# Minibinder design against a HicB-like antitoxin: a residue-by-residue account

The target is the HicB-like antitoxin of toxin-antitoxin system domain-containing protein, from Burkholderiales.

Target sequence: MFFGESTIMLSYPVNLELDTNNTYLVTFPDLPEAISVGDDEDEALLNALDALETVIEAFFDKKREVPMPSKPNKGQHMVTLPALVVTKVLLQNEMLRQGVRKSELARRLNVHMPQVDRLLDPRHSSKLEAIEAAFVSLGKRLKISVA

Starting minibinder sequence: MIKKKASNEIYREVIRALVYLDQYIKENRSPPAIALVAKFRKKFRDAVRSGDVEDLIKLRKELKEYLKKFGLDEFIDDD

The predicted pose of the binder on its target:
Amino acid sequence: MFFGESTIMLSYPVNLELDTNNTYLVTFPDLPEAISVGDDEDEALLNALDALETVIEAFFDKKREVPMPSKPNKGQHMVTLPALVVTKVLLQNEMLRQGVRKSELARRLNVHMPQVDRLLDPRHSSKLEAIEAAFVSLGKRLKISVA
Amino acid sequence: MIKKKASNEIYREVIRALVYLDQYIKENRSPPAIALVAKFRKKFRDAVRSGDVEDLIKLRKELKEYLKKFGLDEFIDDD
């Protein structure tokens, strides 16, 4: 799943900064609400993924489009969303573009609202078939490639 | 950094509150509201850098008070 000319999925550039207390601070230029720290780079980046998913969750709650990542500058690290979360970001953004609310999606899919809520929960492990059906109901096809 | 793992939910609550406040700004574009969001983003960065969960707890309380002022109090939570 790709945007633009890159084979990288939704990978957000981050600034990784070693603080004077020997901890690493992570900030997201595209999502200033997401900030994390860790005792080493791996921990800081793992916590950054959690922060990113929390911001995405809040964006879904407020029916706000999740911005696509900017291109990385020299020296930036990347935080990559799991593929399943990417499909949910794309689904949310497409629903917003078409003005399709959760209740209308539930009607198109002939499912109850809790099933739609789970599709749009970035932390829920939805089946790919359910996500594909949601895109088809929006007149879209999910295309997947491997780099 | 055990204290940070134990405070993950408070940390996430602060992130959610900041997103909600920023959305209010986008819908009600006023210079005082823009300045307020910038102030809270700086406070969040400082609280995260300090590593002291008490700073996050204080920030969460302050954010909840402002969310209440703007009619967004469905996200307000007592300790």

The structures described here, and every statement about how well something binds, come out of a structure prediction model; none of it has been measured at the bench.

## 1. Phe75 to Tyr

The first candidate changes the binder's Phe75 to Tyr, and it is predicted to bind about as well as the baseline, which at this point is the starting design. Phe75 sits in a loop near the end of the binder, where its ring rests against the target's Lys62. Tyr75 only grazes that lysine. The added hydroxyl finds no partner on the target, and the weaker contact seems to cost little, probably because this residue has just one neighbor there to begin with. The baseline stays as it is.

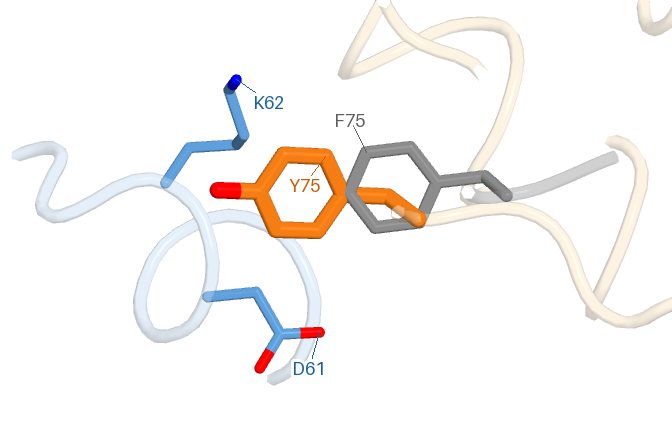
Close-up of Phe75 to Tyr, with the old side chain in gray, the new one in orange and the target's Asp61 and Lys62 in blue. In every panel, a dashed line is a polar contact in that particular model; the text follows the consensus of the predictions, so the two can differ.

## 2. Val48 to Leu

Here the binder's Val48 becomes Leu. The candidate outperforms the baseline in silico and replaces it. Position 48 lies on the binder's second helix, facing a target strand. Val48 touches Ile35, Ser36 and Val37 of the target; Leu48 keeps the two nonpolar partners, Ile35 and Val37, and lets go of the polar Ser36. A likely reason for the gain is that leucine's larger nonpolar side chain suits those two greasy residues better. Nearby, the binder's Arg49 gives up its contact with the target's Leu25, which evidently does not cancel the benefit.

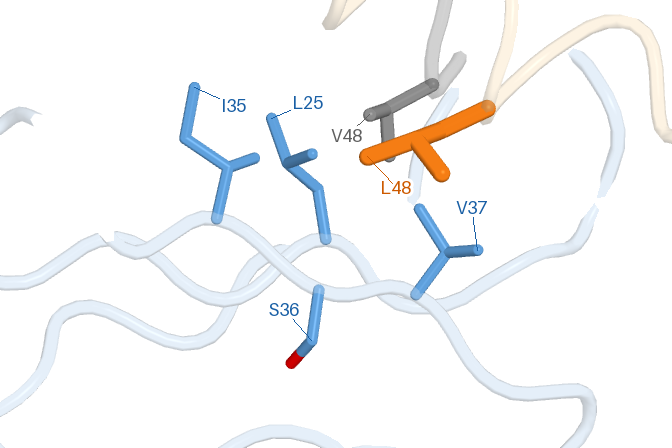
Close-up of Val48 to Leu, with the target's Leu25, Ile35, Ser36 and Val37.

## 3. Ile15 to Lys and Arg49 to Lys

Two changes come together in this candidate: Ile15 to Lys on the binder's first helix and Arg49 to Lys on its second. It is predicted to bind far worse, so the Leu48 design remains the baseline. In that baseline, Ile15 nestles among Ala51, Thr54 and Val55 on a target helix, while Arg49 forms a salt bridge with the target's Asp19 and a hydrogen bond from its own backbone to Asn21. For the new candidate the model settles on no trustworthy placement, so its contacts cannot be read. Putting a charged lysine into the mostly nonpolar pocket around Ile15 is a plausible cause, but the two changes are not separated, and neither can be blamed alone.

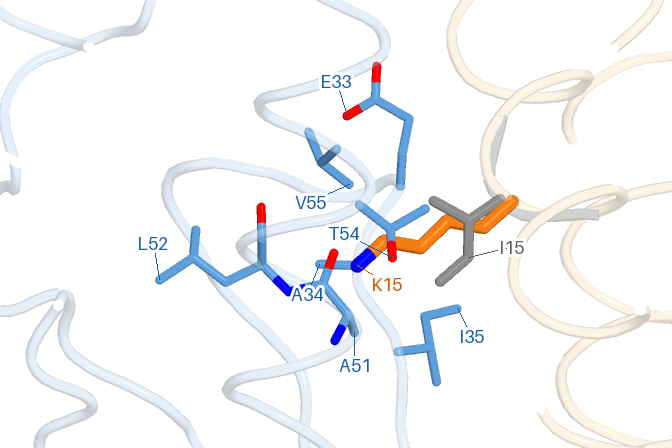
Close-up of Ile15 to Lys, with the variant laid onto the earlier design's pose and the target's Glu33, Ala34, Ile35, Ala51, Leu52, Thr54 and Val55 shown.

## 4. Tyr11 to Leu

This candidate swaps the binder's Tyr11 for Leu and is expected to be a weaker binder than the baseline, which is kept. Tyr11, on the first helix, uses its side chain to hydrogen-bond to the backbone of the target's Ile35, and it also lies against Ile35 and Ala51. Leu11 holds no lasting contact with the target. Leucine is nonpolar and cannot make that hydrogen bond, which probably accounts for at least part of the loss. The binder's Arg16 picks up a salt bridge with the target's Glu57 in this model, but that does not make up the difference.

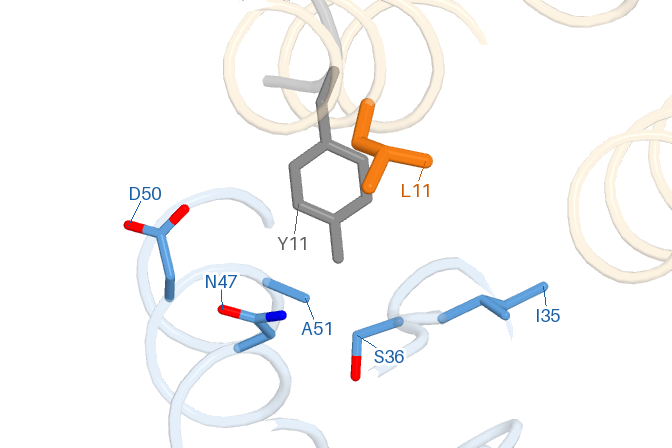
Close-up of Tyr11 to Leu, with the target's Ile35, Ser36, Asn47, Asp50 and Ala51.

## 5. Val19 to Ile and Arg49 to Gln

With Val19 changed to Ile and Arg49 to Gln, the candidate underperforms the baseline in silico, and the baseline carries on unchanged. Val19 sits on the binder's first helix against Glu33, Val55, Ala58 and Phe59 of the target, and Ile19 touches exactly the same four residues. Position 49 changes more. Gln49 still hydrogen-bonds to Asp19, keeps the backbone hydrogen bond to Asn21 and gains contact with Leu25, but it has no charge with which to form a salt bridge to Asp19. That missing charge pair is the more visible loss, though the two changes were made together and the blame cannot be assigned with certainty.

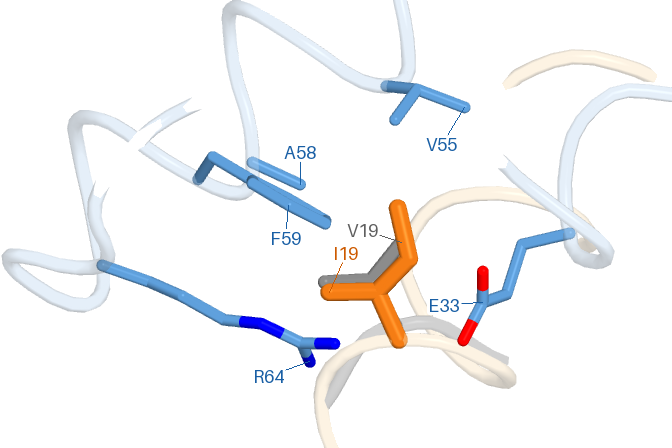
Close-up of Val19 to Ile, with the target's Glu33, Val55, Ala58, Phe59 and Arg64.

## 6. Gln23 to Phe

Gln23 to Phe, on the binder's first helix, gives a candidate that is predicted to bind better than the baseline, and it takes over that role. Gln23 merely brushes the target's Arg64. Phe23 reaches Phe59, Lys62 and Arg64 together, around the end of the target's helix. An aromatic ring is well suited to sit against another ring and alongside positively charged side chains, which may explain the gain. The charges nearby also rearrange: the binder's Glu27 now pairs with Arg64, Asp22 gives up its own salt bridge to that arginine, and the binder's Lys26 no longer crowds it with a matching positive charge.

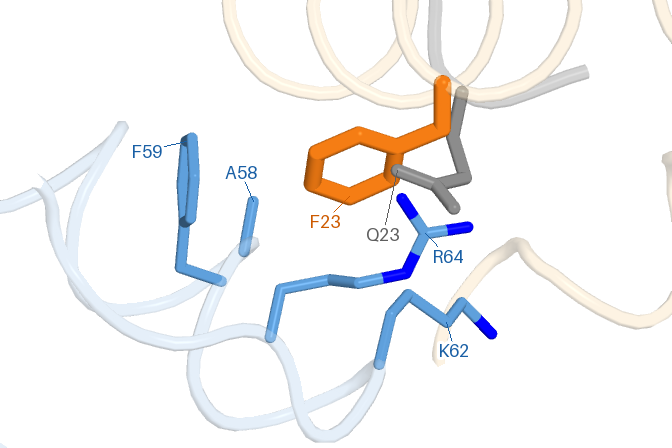
Close-up of Gln23 to Phe, with the target's Ala58, Phe59, Lys62 and Arg64.

## 7. Arg16 to Lys

Replacing the binder's Arg16 with Lys leaves the prediction about level with the Phe23 baseline, which stays in place. Arg16 forms a salt bridge with the target's Glu57 from the middle of the binder's first helix. Lys16 keeps that salt bridge and also lies against Thr54, Glu57 and Ala58. Both side chains are long and positively charged, so either can probably answer the glutamate. Elsewhere, the binder's Arg41 gains a salt bridge with the target's Glu33, without any clear effect on the outcome.

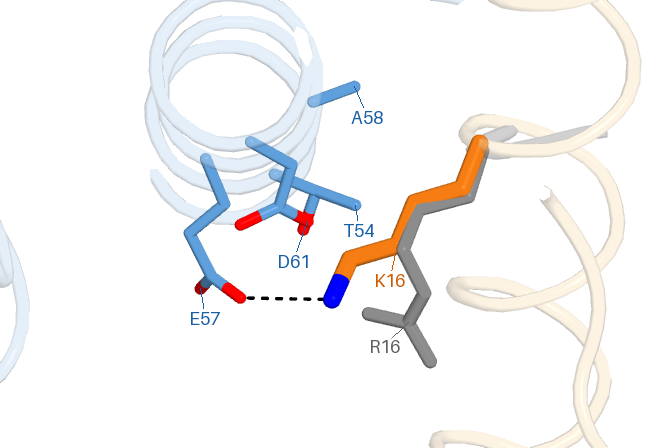
Close-up of Arg16 to Lys, with the target's Thr54, Glu57, Ala58 and Asp61.

## 8. Tyr20 to Lys and Asp77 to Ser

This candidate combines Tyr20 to Lys on the first helix with Asp77 to Ser in the binder's final loop. It is predicted to bind worse, and the baseline does not move. Tyr20 spans Ala58 and Lys62 on the target's helix, whereas Lys20 touches only Lys62, a residue with the same charge. Asp77 has no more than a fleeting contact with the target's Asp61, and Ser77 has none that lasts. The lost contact with Ala58 looks like the larger disturbance, but the pair is not separated here. The binder's Tyr11 also loses its packing against Ile35, while Arg45 moves onto that residue.

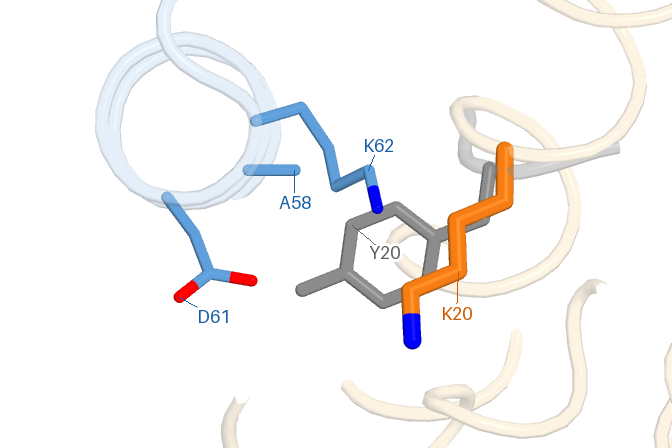
Close-up of Tyr20 to Lys, with the target's Ala58, Asp61 and Lys62.

## 9. Glu27 to Asp and Ile76 to Phe

Glu27 to Asp and Ile76 to Phe enter together, and the candidate is expected to be a stronger binder than the baseline. It becomes the new baseline. Asp27 keeps the salt bridge to the target's Arg64 that Glu27 makes. Ile76, in the final loop, hardly meets Lys62, and Phe76 has no lasting contact at all. The direct contacts therefore do not explain the improvement, nor do they show which change matters. Around them, the binder's Arg16 now reaches Ala58 and forms a second salt bridge, to Asp61, while Tyr11 loses touch with Ala51 and Phe75 with Lys62.

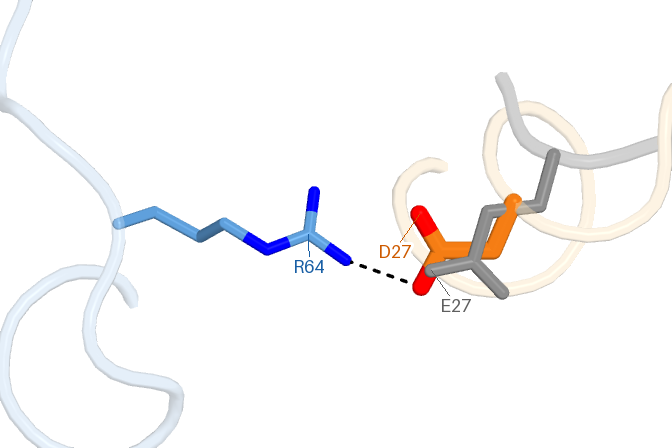
Close-up of Glu27 to Asp, with the target's Arg64.

## 10. Tyr20 to Gln

Changed to Gln on its own, the binder's Tyr20 yields a candidate that is predicted to bind worse than the Asp27 and Phe76 baseline, so that baseline is retained. Tyr20 now touches Ala58 and Lys62 and also hydrogen-bonds to Asp61. Gln20 keeps Lys62, even adding a hydrogen bond to it, but loses both other partners. Arg16, a turn earlier on the same helix, loses its contact with Ala58 and its salt bridge with Asp61 as well. A smaller, non-aromatic side chain probably covers this stretch of the target's helix less well.

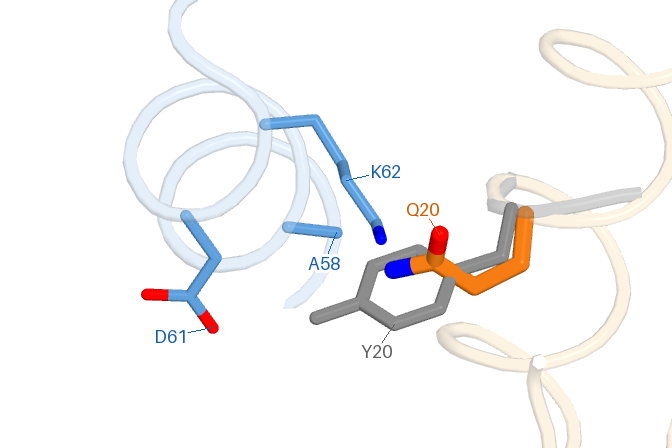
Close-up of Tyr20 to Gln, with the target's Ala58, Asp61 and Lys62.

## 11. Arg16 to Lys, on the current baseline

Arg16 to Lys is made here in the newer background, and the candidate again performs about the same as the baseline in silico. The baseline is kept. Arg16 now has salt bridges to both Glu57 and Asp61. Lys16 holds only the one to Glu57, while touching Thr54, Glu57 and Ala58. Keeping a positive charge beside Glu57 seems to be enough, and the extra link to Asp61 does not appear essential.

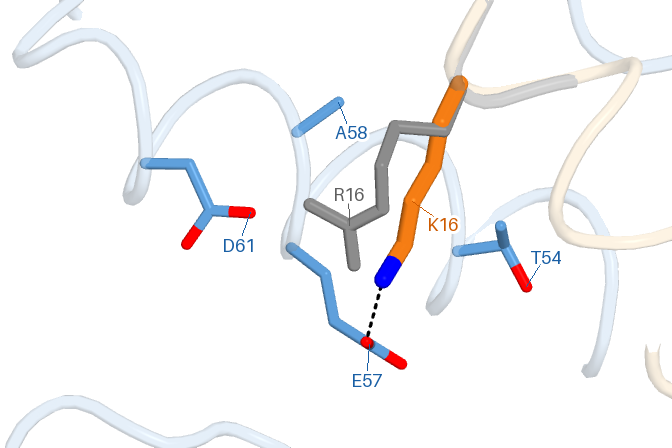
Close-up of Arg16 to Lys, with the target's Thr54, Glu57, Ala58 and Asp61.

## 12. Ile2 to Glu

Near the start of the binder, Ile2 becomes Glu, and the predicted binding is essentially unchanged; the baseline stands. Neither side chain makes a lasting contact with the target, so even a switch from nonpolar to negatively charged has little to act on. The binder's Arg45 trades Leu25 for Ile35 in this model, a small shift with no visible consequence.

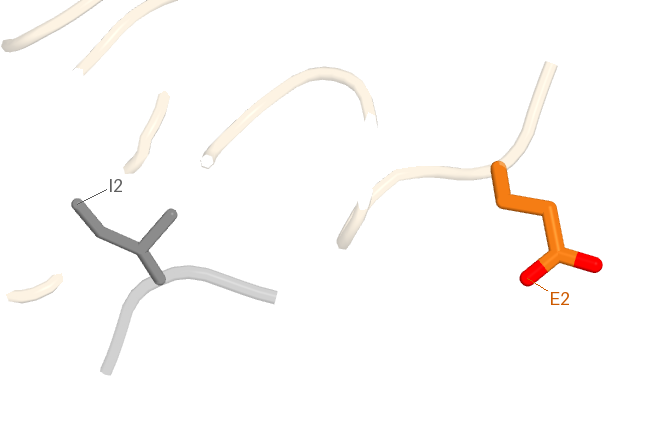
Close-up of Ile2 to Glu, with the old binder laid onto the new pose and no target residue close enough to be drawn.

## 13. Lys42 to Glu

Lys42 to Glu reverses a charge on the binder's second helix, and the candidate is expected to bind about as strongly as the baseline, which remains. Lys42 has no lasting contact with the target, and neither does Glu42. With no partner close by, the sign of the charge probably matters little here.

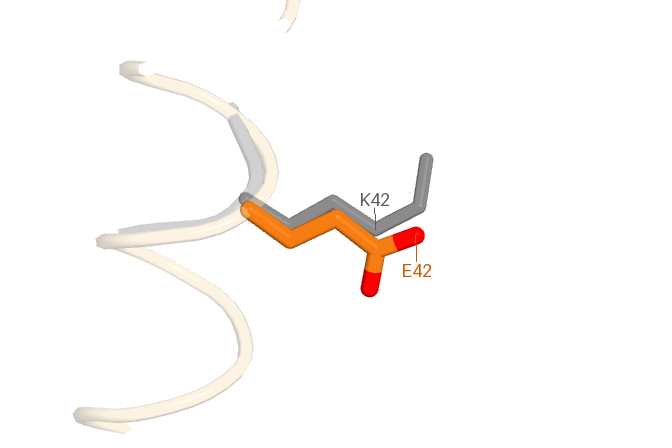
Close-up of Lys42 to Glu, with no target residue close enough to be drawn.

## 14. Arg45 to Lys

The next candidate turns the binder's Arg45 into Lys and comes out level with the baseline in silico, so nothing is carried forward. Arg45, on the second helix, lies against the target's Leu25. Lys45 does the same and touches Ile35 too. Both residues have a long side chain that can lie along nonpolar neighbors, which would explain why they are interchangeable.

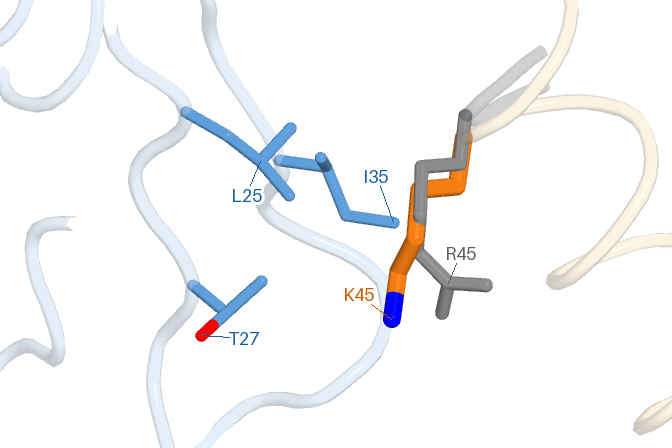
Close-up of Arg45 to Lys, with the target's Leu25, Thr27 and Ile35.

## 15. Pro31 to Lys

Pro31 to Lys, at the beginning of the binder's second helix, makes no clear difference to the predicted binding, and the baseline is unchanged. Pro31 does not hold any contact with the target, and Lys31 finds none either. The added positive charge apparently lies too far from the target to help or harm.

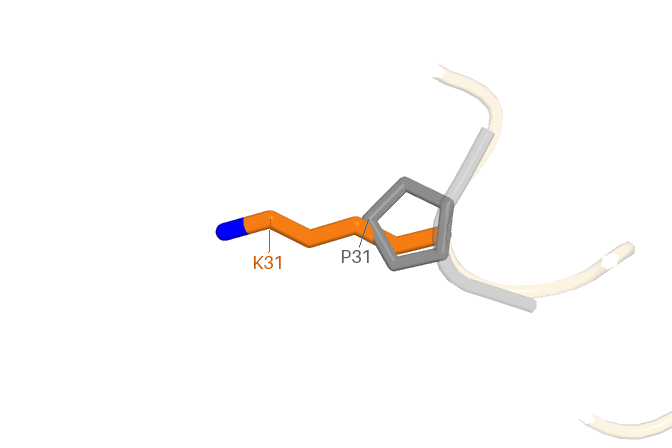
Close-up of Pro31 to Lys, with no target residue close enough to be drawn.

## 16. Tyr20 to Trp and Asp27 to Tyr

Tyr20 to Trp and Asp27 to Tyr are combined in this candidate, which is predicted to bind far worse than the baseline; the baseline is kept. Trp20 still touches Lys62 but loses Ala58 and the hydrogen bond to Asp61. Tyr27 hydrogen-bonds to the target's Arg64 and lies against it, yet it cannot supply the negative charge that Asp27 uses for its salt bridge. Arg16 also loses its link to Asp61. Losses appear at both positions, so the size of the drop cannot be pinned on either one.

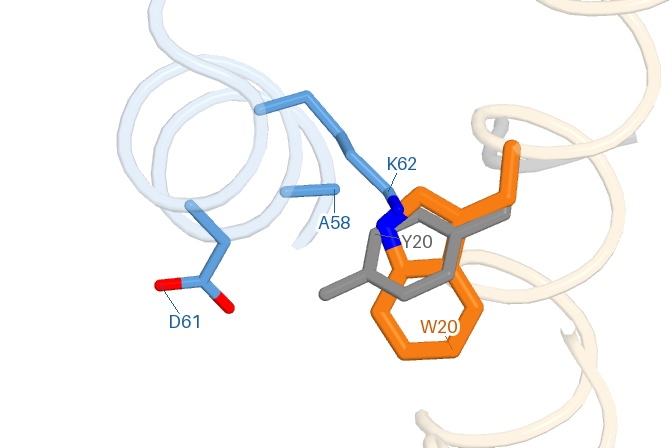
Close-up of Tyr20 to Trp, with the target's Ala58, Asp61 and Lys62.

## 17. Arg16 to Lys and Lys68 to Arg

Arg16 to Lys is joined by Lys68 to Arg on the binder's third helix, and the result is predicted to bind about as well as the baseline, which is not replaced. Lys16 again keeps the salt bridge to Glu57, gives up the one to Asp61 and lies against Thr54, Glu57 and Ala58. Position 68 has no lasting contact with the target either before or after. Both changes preserve positive charge, which fits the flat outcome.

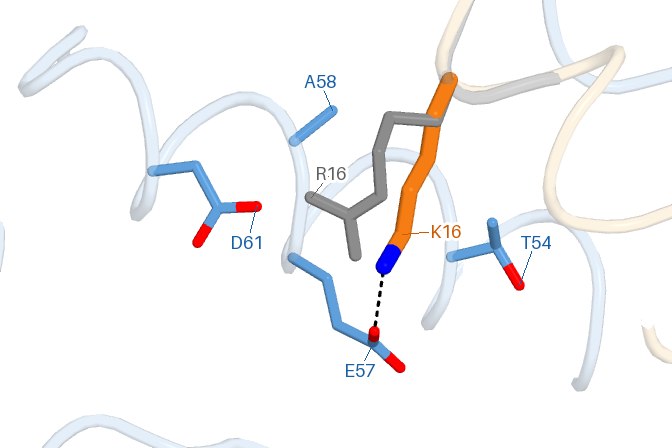
Close-up of Arg16 to Lys, with the target's Thr54, Glu57, Ala58 and Asp61.

## The best design

The best design overall is the baseline set by Glu27 to Asp and Ile76 to Phe. It also carries Val48 to Leu and Gln23 to Phe, and it is predicted to bind far better than the starting design.

Final minibinder sequence: MIKKKASNEIYREVIRALVYLDFYIKDNRSPPAIALVAKFRKKFRDALRSGDVEDLIKLRKELKEYLKKFGLDEFFDDD

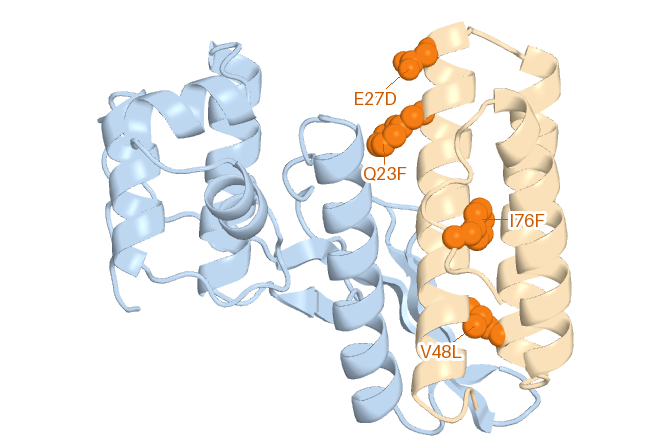
The whole final complex, with the target in pale blue, the binder in pale orange and the side chains that differ from the start as orange spheres.

## What this target wants from a binder

The predictions favor a binder whose first helix runs along the target's helix from Asp50 to Lys62, and whose second helix covers the strand residues Leu25, Ile35 and Val37.

On the first helix, position 11 favors Tyr, which can hydrogen-bond to the backbone of Ile35; Leu is predicted to be worse. Position 20 also favors Tyr. Gln alone is predicted to be worse, and Lys and Trp both appear in weaker pairs. All three lose the contact with Ala58, so being aromatic is not sufficient. Position 23 favors Phe, beside Phe59, Lys62 and Arg64. Position 16 wants a positive charge near Glu57, and Arg or Lys will do.

On the second helix, position 48 favors Leu over Val against Ile35 and Val37, while position 45 accepts Arg or Lys.

Other lessons are less certain, because the changes came in pairs. An acid at position 27 can pair with Arg64, and Asp and Glu both do so. Arg49 seems worth keeping for Asp19, and a nonpolar residue at position 15 suits its surroundings. Phe76 belongs to the best design, but its own contribution is unknown.

What to avoid, on these predictions, is trading Tyr11 or Tyr20 for a side chain that loses their contacts, and, more tentatively, placing a charge in the pocket around position 15. Changes at positions 2, 31 and 42, which do not touch the target, offer little predicted gain.